Our target is the minor tail protein: MSELAASLERIVTALEAAGVSATTDARNLNPPCAWVTVADVTTPTLCGGYQVRAAVCLIAGDFGSGQSLGALGELLDKAAEVVTFDEPVKPMTVTPPGVGVALPALVITTTT

Our starting nanobody, numbered sequentially along the chain: EVQLVESGGGLVQAGGSLRLSCVASGITISGDVMAWYRQPPGNERDWVATIGRRAAFYADSVKGRFTVSRDNAKNTLYLQMNSLEPEDTATYYCWDQPYNIWGQGTLVTVSS

This is the structural model for those sequences.
Amino acid sequence: MSELAASLERIVTALEAAGVSATTDARNLNPPCAWVTVADVTTPTLCGGYQVRAAVCLIAGDFGSGQSLGALGELLDKAAEVVTFDEPVKPMTVTPPGVGVALPALVITTTT
Amino acid sequence: EVQLVESGGGLVQAGGSLRLSCVASGITISGDVMAWYRQPPGNERDWVATIGRRAAFYADSVKGRFTVSRDNAKNTLYLQMNSLEPEDTATYYCWDQPYNIWGQGTLVTVSS
Repeated sequence: MSELAASLERIVTALEAAGVSATTDARNLNPPCAWVTVADVTTPTLCGGYQVRAAVCLIAGDFGSGQSLGALGELLDKAAEVVTFDEPVKPMTVTPPGVGVALPALVITTTT
Repeated sequence: EVQLVESGGGLVQAGGSLRLSCVASGITISGDVMAWYRQPPGNERDWVATIGRRAAFYADSVKGRFTVSRDNAKNTLYLQMNSLEPEDTATYYCWDQPYNIWGQGTLVTVSS
């Protein structure tokens, strides 16, 4: 396993330990869940190697508008136990292939 | 200069106990998400335990036998390992999630 893939899988492991279903594969999203992908990669000049920041996209299920915020809040509370927030958490929407509708999501950026 | 240094490994008979230490320098680990991983001979690193913001999480294979804890005054992460089994034989590594830093590892050998 590459170091980039291993770094994302460590975040998946942490999320699942805290009770959040997680995956790195966008084709396997089954909300409510976390999609873990690369936010950015930087190359430190002094020490060599990569610094990877992960994007943890918390995606609520299709519960209707009034219950989506609560579902996102539960995902966020669990993720906050095991994922450091490098930046303010940002809203987004995601349309998973198997669901066919836009779902509300929150994006956490974290160093890994 | 940031370092994690594990210690406390050694040879122990099955049923015995060990406490591993991971001393951090160059950073303050209070509040960091941290984890213990282990690498059995000839295998990949496996997750063992995570200390989160408020709670600790454990792999199923070690639940009830291992306890992760932290002493902020000593800037040290601990892994208390009880009821050790030969399958626990591995090199144990500590990991600091915000900095993505690993220690050098400490070898634990459990004899039958």

Every structure and binding effect you will meet here is computed rather than measured.

## Mutant 1: Phe57

We begin in the nanobody's CDR2 loop with p.Phe57Leu, and the modelled interaction gets much weaker. The original ring lies across the target's helical residues Ala17, Ala18, Glu81 and Val82. With leucine, the complex can't be placed reliably, so we have no new contacts to inspect. Leucine is still hydrophobic, but it may lack the breadth to cover this patch.

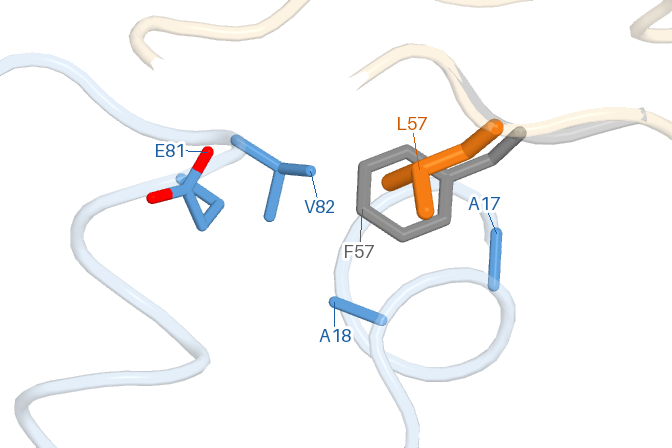
Here is p.Phe57Leu, with the old side chain gray, the new one orange, and target residues Ala17, Ala18, Glu81 and Val82 blue. The close-ups each come from a single predicted structure, whose polar contacts are dashed; the description keeps to bonds found in a majority of the models.

## Mutant 2: Pro98

The starting design remains the current lead, and p.Pro98Ala, in CDR3, weakens its modelled interaction. Proline only grazes the target's Thr84 and Thr111, and alanine makes no lasting contact. But notice the neighbours: binder Gln97 loses hydrogen bonds to target Thr110 and the Thr111 backbone, while binder Asn100 loses its bond to the target's Thr112 backbone. Proline's rigid ring may help shape the loop.

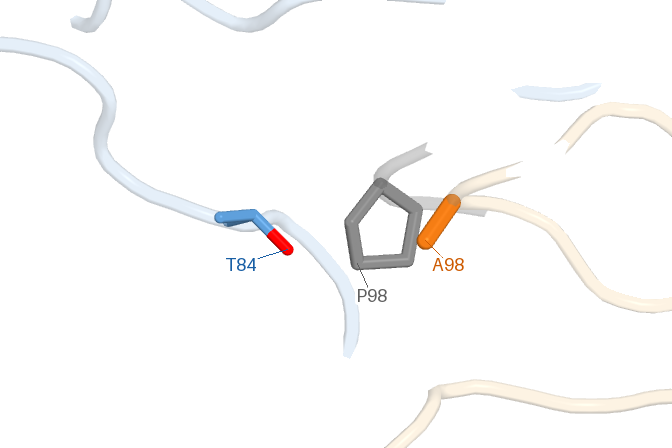
We see p.Pro98Ala beside target Thr84.

## Mutant 3: Arg54

Back in CDR2, p.Arg54Pro gives a far weaker modelled interaction. Arginine rests against the target's Glu81 and hydrogen-bonds to it through the binder's backbone. The mutant has no dependable binding geometry. Proline lacks a backbone NH and restricts how a loop can bend, and either property could be responsible.

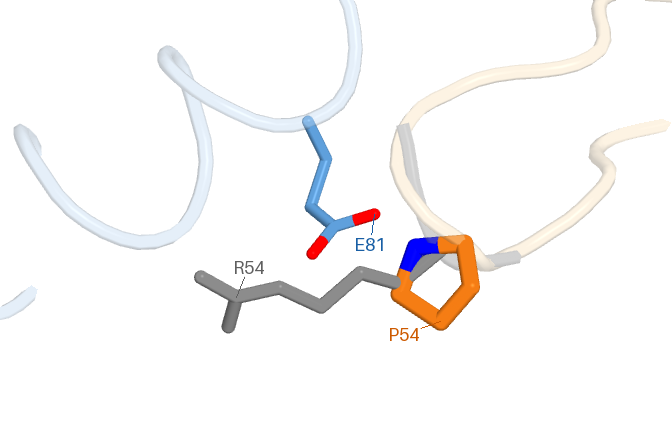
This is p.Arg54Pro with target Glu81.

## Mutant 4: Arg53

Next door, with p.Arg53Leu, the modelled interaction gets weaker. Arginine hydrogen-bonds to the backbone of target Ala80, and its own backbone bonds to that of target Glu81. Leucine gives up those links, although it still touches Glu81 and keeps a backbone bond to the acidic side chain. A branched hydrocarbon probably suits this polar spot less well than a flexible, positive side chain.

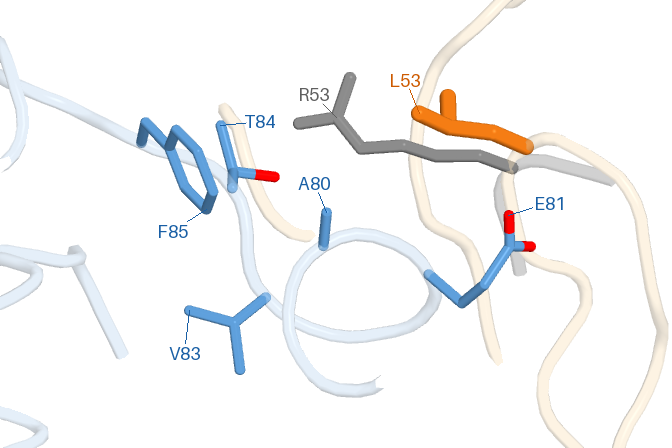
Target Ala80, Glu81, Val83, Thr84 and Phe85 appear around p.Arg53Leu.

## Mutant 5: Pro98

Now take p.Pro98Leu in CDR3. The modelled interaction comes out weaker. Like proline, leucine just brushes the target's Thr84 and Thr111, so direct contact doesn't explain the result. Meanwhile, binder Gln97 trades its hydrogen bonds to target Thr110 and Thr111 for a bond to the target's Val82 backbone. Smaller and larger replacements both disturb this neighbour, which suggests a structural role for proline.

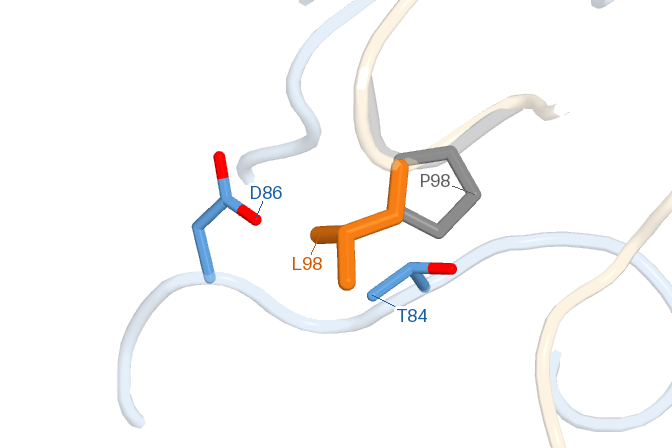
Here p.Pro98Leu appears with target Thr84 and Asp86.

## Mutant 6: Arg53 and Gln97

With p.Arg53Lys + p.Gln97Glu, CDR2 and CDR3 change together, and the modelled interaction stays about as strong. The nanobody shifts, though. Lys53 keeps arginine's links to target Glu81 and hydrogen-bonds to target Thr84 instead of Ala80. Gln97 touches target Ile11 and bonds to Thr84, Thr110 and Thr111, whereas Glu97 meets target Ala14 and forms a salt bridge with target Arg10.

Elsewhere, binder Thr50 gains contact with target Ala17 as binder Phe57 loses it, and the framework's Tyr37 and Trp47 leave target Arg10 and Thr13, respectively. Gains and losses seem to cancel. We can't separate the mutations here, and neither is carried forward.

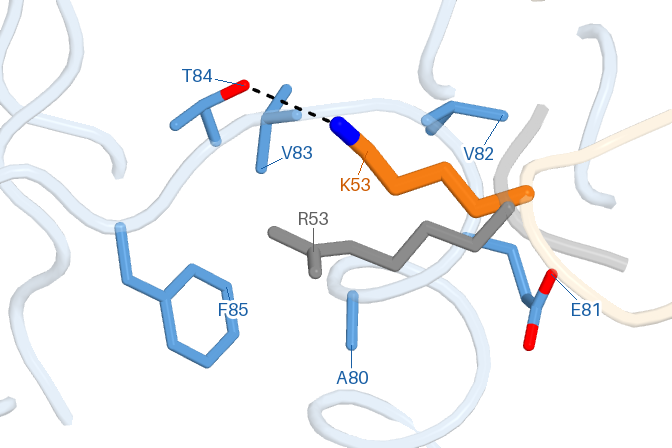
The p.Arg53Lys mutation is drawn with the target stretch from Ala80 to Phe85.

## Mutant 7: Arg54

What about p.Arg54Asn in CDR2? The strength of the modelled interaction hardly moves. Asparagine preserves arginine's backbone hydrogen bond and close contact with target Glu81, and adds a side-chain bond to it. An extra hydrogen bond needn't pay off, since polar groups must give up water to form it. The backbone seems to matter most here, and we keep arginine.

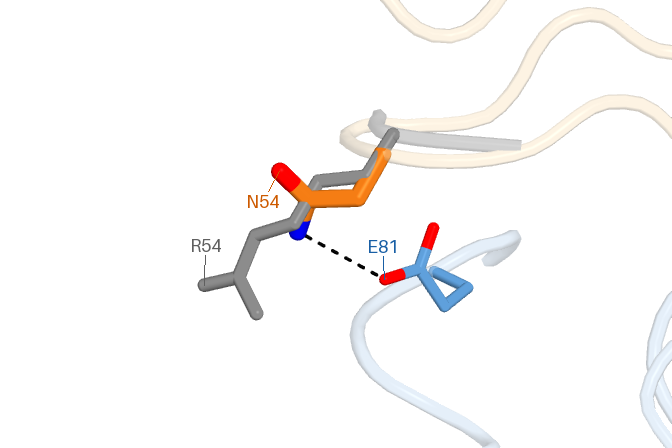
Target Glu81 is shown next to p.Arg54Asn.

## Mutant 8: Ala55

One step along CDR2, p.Ala55Thr leaves the modelled interaction essentially unchanged. Alanine bonds to target Glu81 through its backbone. Threonine does the same and also offers Glu81 its hydroxyl. There appears to be room for a small polar group but little reward for it, so the starting design is still the current lead.

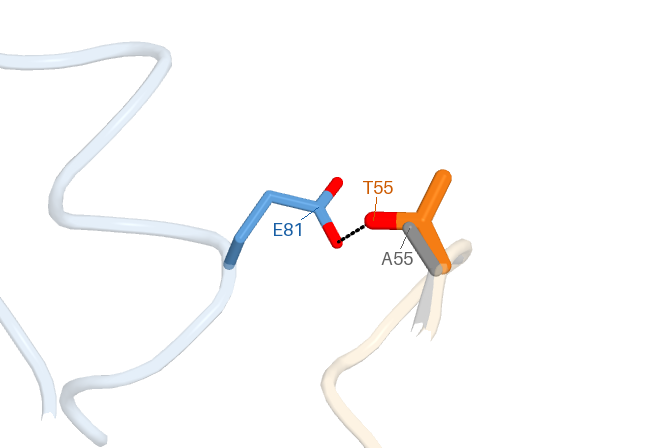
This view pairs p.Ala55Thr with target Glu81.

## Mutant 9: Asn100

Over in CDR3, p.Asn100Phe sharply weakens the modelled interaction. Asparagine hydrogen-bonds to target Arg10 and to the backbone of Thr112, the target's last residue, which it also leans against. With phenylalanine, no convincing bound arrangement emerges. A bulky ring can't replace those bonds, and it may well crowd the site.

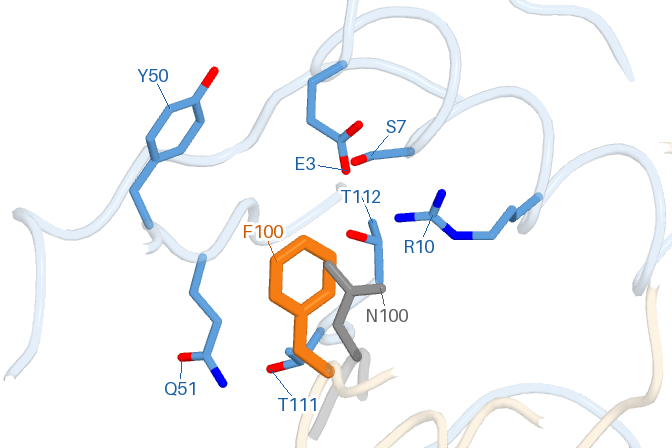
Around p.Asn100Phe are target residues including Arg10, Gln51, Thr111 and Thr112.

## Mutant 10: Val33 and Phe57

Next comes p.Val33Ile + p.Phe57Tyr, in CDR1 and CDR2, and the modelled interaction gets stronger. Valine touches only target Val82, while the longer isoleucine also reaches Glu81 and Val83. Tyrosine covers the same target patch as phenylalanine and adds a hydrogen bond to Glu81. Either mutation could plausibly help, so we can't credit one alone.

Binder Gln97 also swaps its bonds to target Thr110 and Thr111 for the Val82 backbone, just as in mutant 5, so that swap by itself doesn't decide an outcome. This double mutant becomes the current lead.

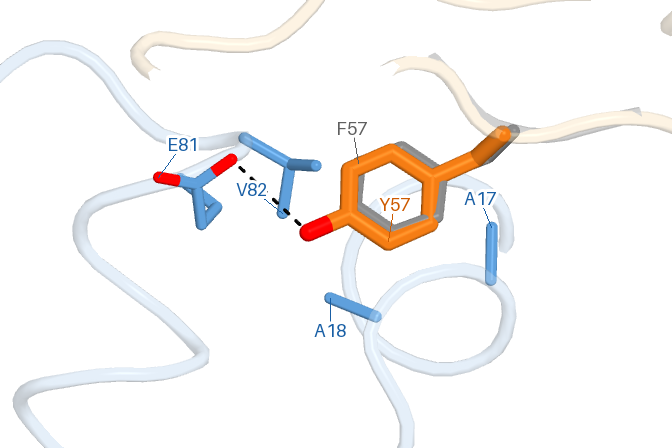
We see p.Phe57Tyr with target Ala17, Ala18, Glu81 and Val82.

## Mutant 11: Arg53

On that background, p.Arg53Lys alone strengthens the modelled interaction. In the current lead, this CDR2 arginine touches target Ala80 and Glu81, with a hydrogen bond between its backbone and Glu81's. Lysine keeps the Glu81 contacts and lets go of Ala80, so the contacts don't explain the gain. Perhaps its slimmer tip fits more easily while retaining the positive charge. We carry Lys53 forward.

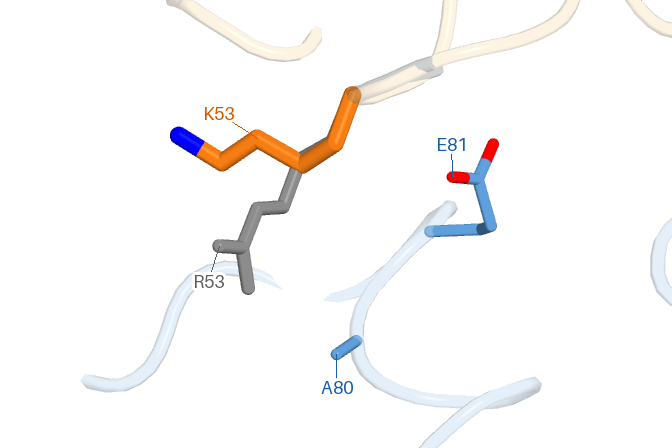
Here is p.Arg53Lys alongside target Ala80 and Glu81.

## Mutant 12: Gln97

Now we add p.Gln97Glu in CDR3, and the modelled interaction becomes much weaker. Glutamine hydrogen-bonds to the target backbone at Val82 and Thr84, and to the Thr84 side chain. The mutant can't be positioned with any certainty. Charged glutamate has a similar shape but can't donate hydrogen bonds, which probably makes it a poor fit here. Remember that in mutant 6, without Ile33 and Tyr57, it is tolerated in a shifted complex where it has different partners.

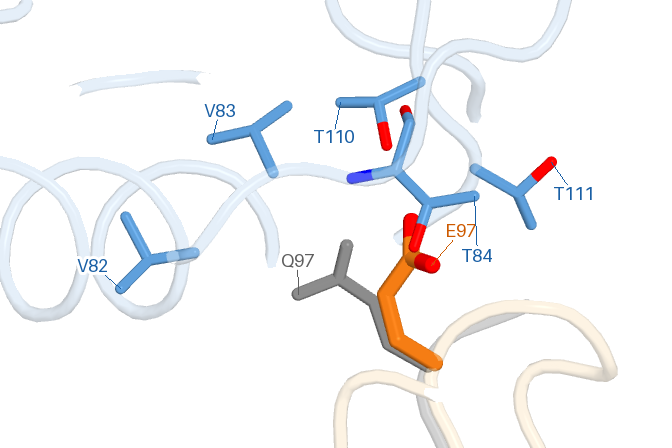
The p.Gln97Glu mutant is laid onto the current lead's pose, with target Val82, Val83, Thr84, Thr110 and Thr111.

## Mutant 13: Arg54

With p.Arg54Lys in CDR2, the modelled interaction holds roughly steady. Lysine reproduces arginine's backbone hydrogen bond to target Glu81 and lies against it too. Arginine, asparagine and lysine all serve here while proline doesn't, which fits a position that mainly supplies a backbone NH. The current lead is unchanged.

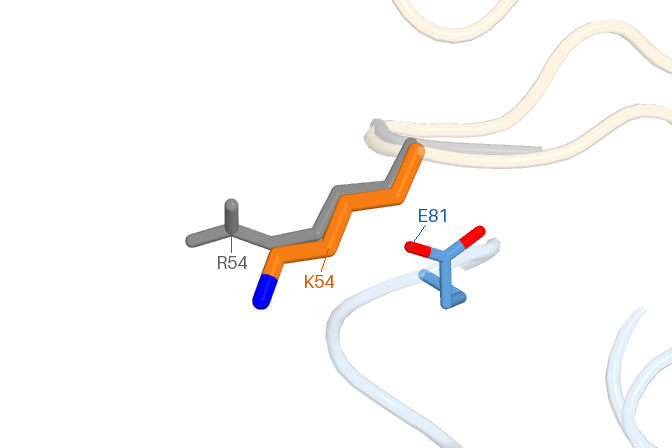
This close-up shows p.Arg54Lys and target Glu81.

## Mutant 14: Asn100

Returning to CDR3, p.Asn100Ser yields a stronger modelled interaction. In the current lead, asparagine merely rests against target Thr111 and Thr112, whereas serine hydrogen-bonds to the Thr112 backbone.

The loop adjusts too. Binder Gln97 releases the target's Val82 backbone, touches Val83 and recovers its bonds to Thr110 and the Thr111 backbone, while binder Pro98 loses contact with target Thr84. A smaller polar residue may let CDR3 settle more comfortably along the target's last strand. Ser100 joins the current lead.

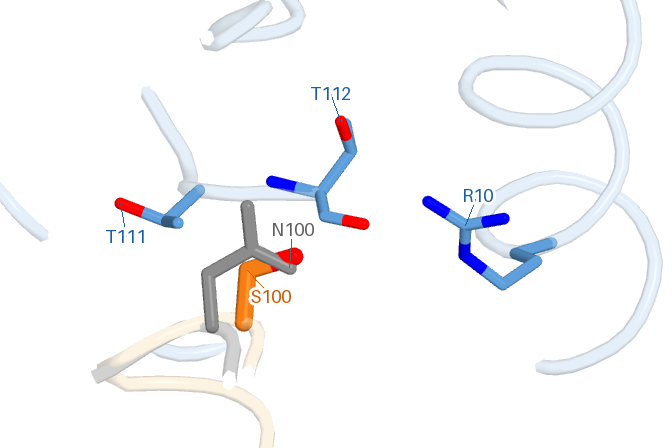
Target Arg10, Thr111 and Thr112 are drawn with p.Asn100Ser.

## Mutant 15: Gln97

In the same loop, consider p.Gln97Met. The modelled interaction gets far weaker. Glutamine touches target Val83 and hydrogen-bonds to the Thr84 and Thr111 backbones and the Thr84 and Thr110 side chains. Methionine nestles against target Val82, Val83 and Thr84 but makes none of those bonds. Hydrophobic contact apparently can't make up for the polar network, so glutamine stays.

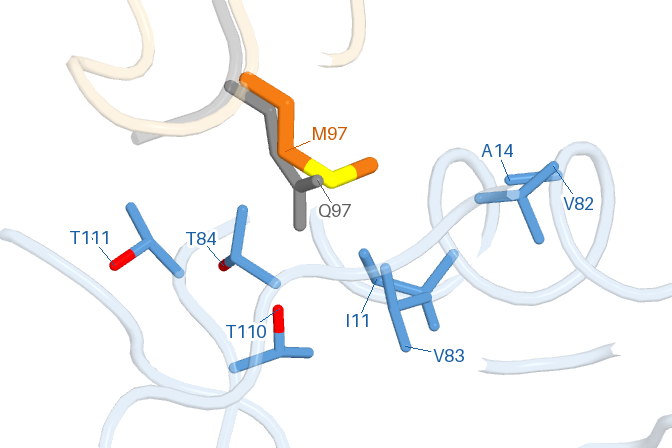
We see p.Gln97Met among target residues including Val82, Val83, Thr84, Thr110 and Thr111.

## Mutant 16: Ala55 and Ser100

Combining p.Ala55Pro + p.Ser100Thr, in CDR2 and CDR3, greatly weakens the modelled interaction. In the current lead, the Ala55 backbone bonds to target Glu81, and Ser100 bonds to the target's Thr112 backbone. The mutant gives no trustworthy complex. Proline removes a backbone NH, and threonine's extra methyl might crowd its site, but we can't assign the loss to either. Neither is kept.

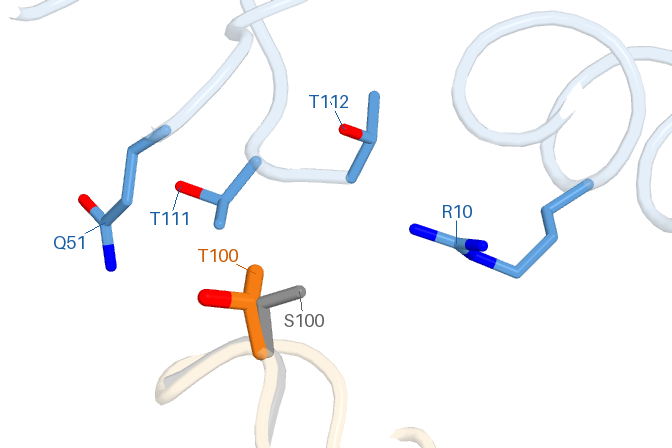
The p.Ser100Thr mutation is shown with the mutant laid onto the current lead's pose, beside target Arg10, Gln51, Thr111 and Thr112.

## What this target wants

The best design overall is mutant 14, carrying p.Val33Ile + p.Arg53Lys + p.Phe57Tyr + p.Asn100Ser. Its modelled interaction is much stronger than the starting nanobody's.

Here is its sequence: EVQLVESGGGLVQAGGSLRLSCVASGITISGDIMAWYRQPPGNERDWVATIGKRAAYYADSVKGRFTVSRDNAKNTLYLQMNSLEPEDTATYYCWDQPYSIWGQGTLVTVSS

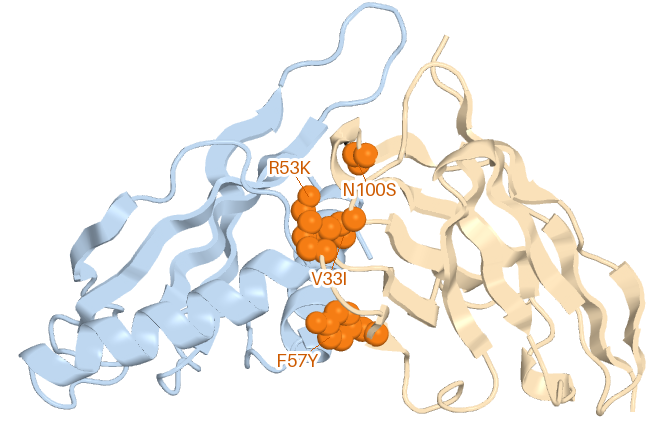
The whole final complex has the target in pale blue and the binder in pale orange, with side chains that differ from the start as orange spheres.

So what do the predictions favor? Around target Glu81, they favor backbone hydrogen bonds from binder positions 53 to 55, with a positive side chain at 53, preferably lysine. Position 54 accepts arginine, lysine or asparagine, and 55 accepts alanine or threonine. Over the target's Ala17, Ala18 and Val82, they favor an aromatic ring at binder position 57, with Tyr57 and hydrophobic Ile33 the best pairing tried. The framework's Tyr37 and Trp102 and CDR3's Trp95 meet target Arg10, and binder Trp47 covers target Thr13 and Ala17, though no mutant tests those positions.

In CDR3, the predictions favor glutamine's amide at 97 for the target's Thr84, Thr110 and Thr111, proline at 98, and a small, polar serine at 100 for the target's Thr112 backbone. They argue against leucine at 53 or 57, proline at 54 and possibly 55, methionine or glutamate at 97, and a bulky ring at 100.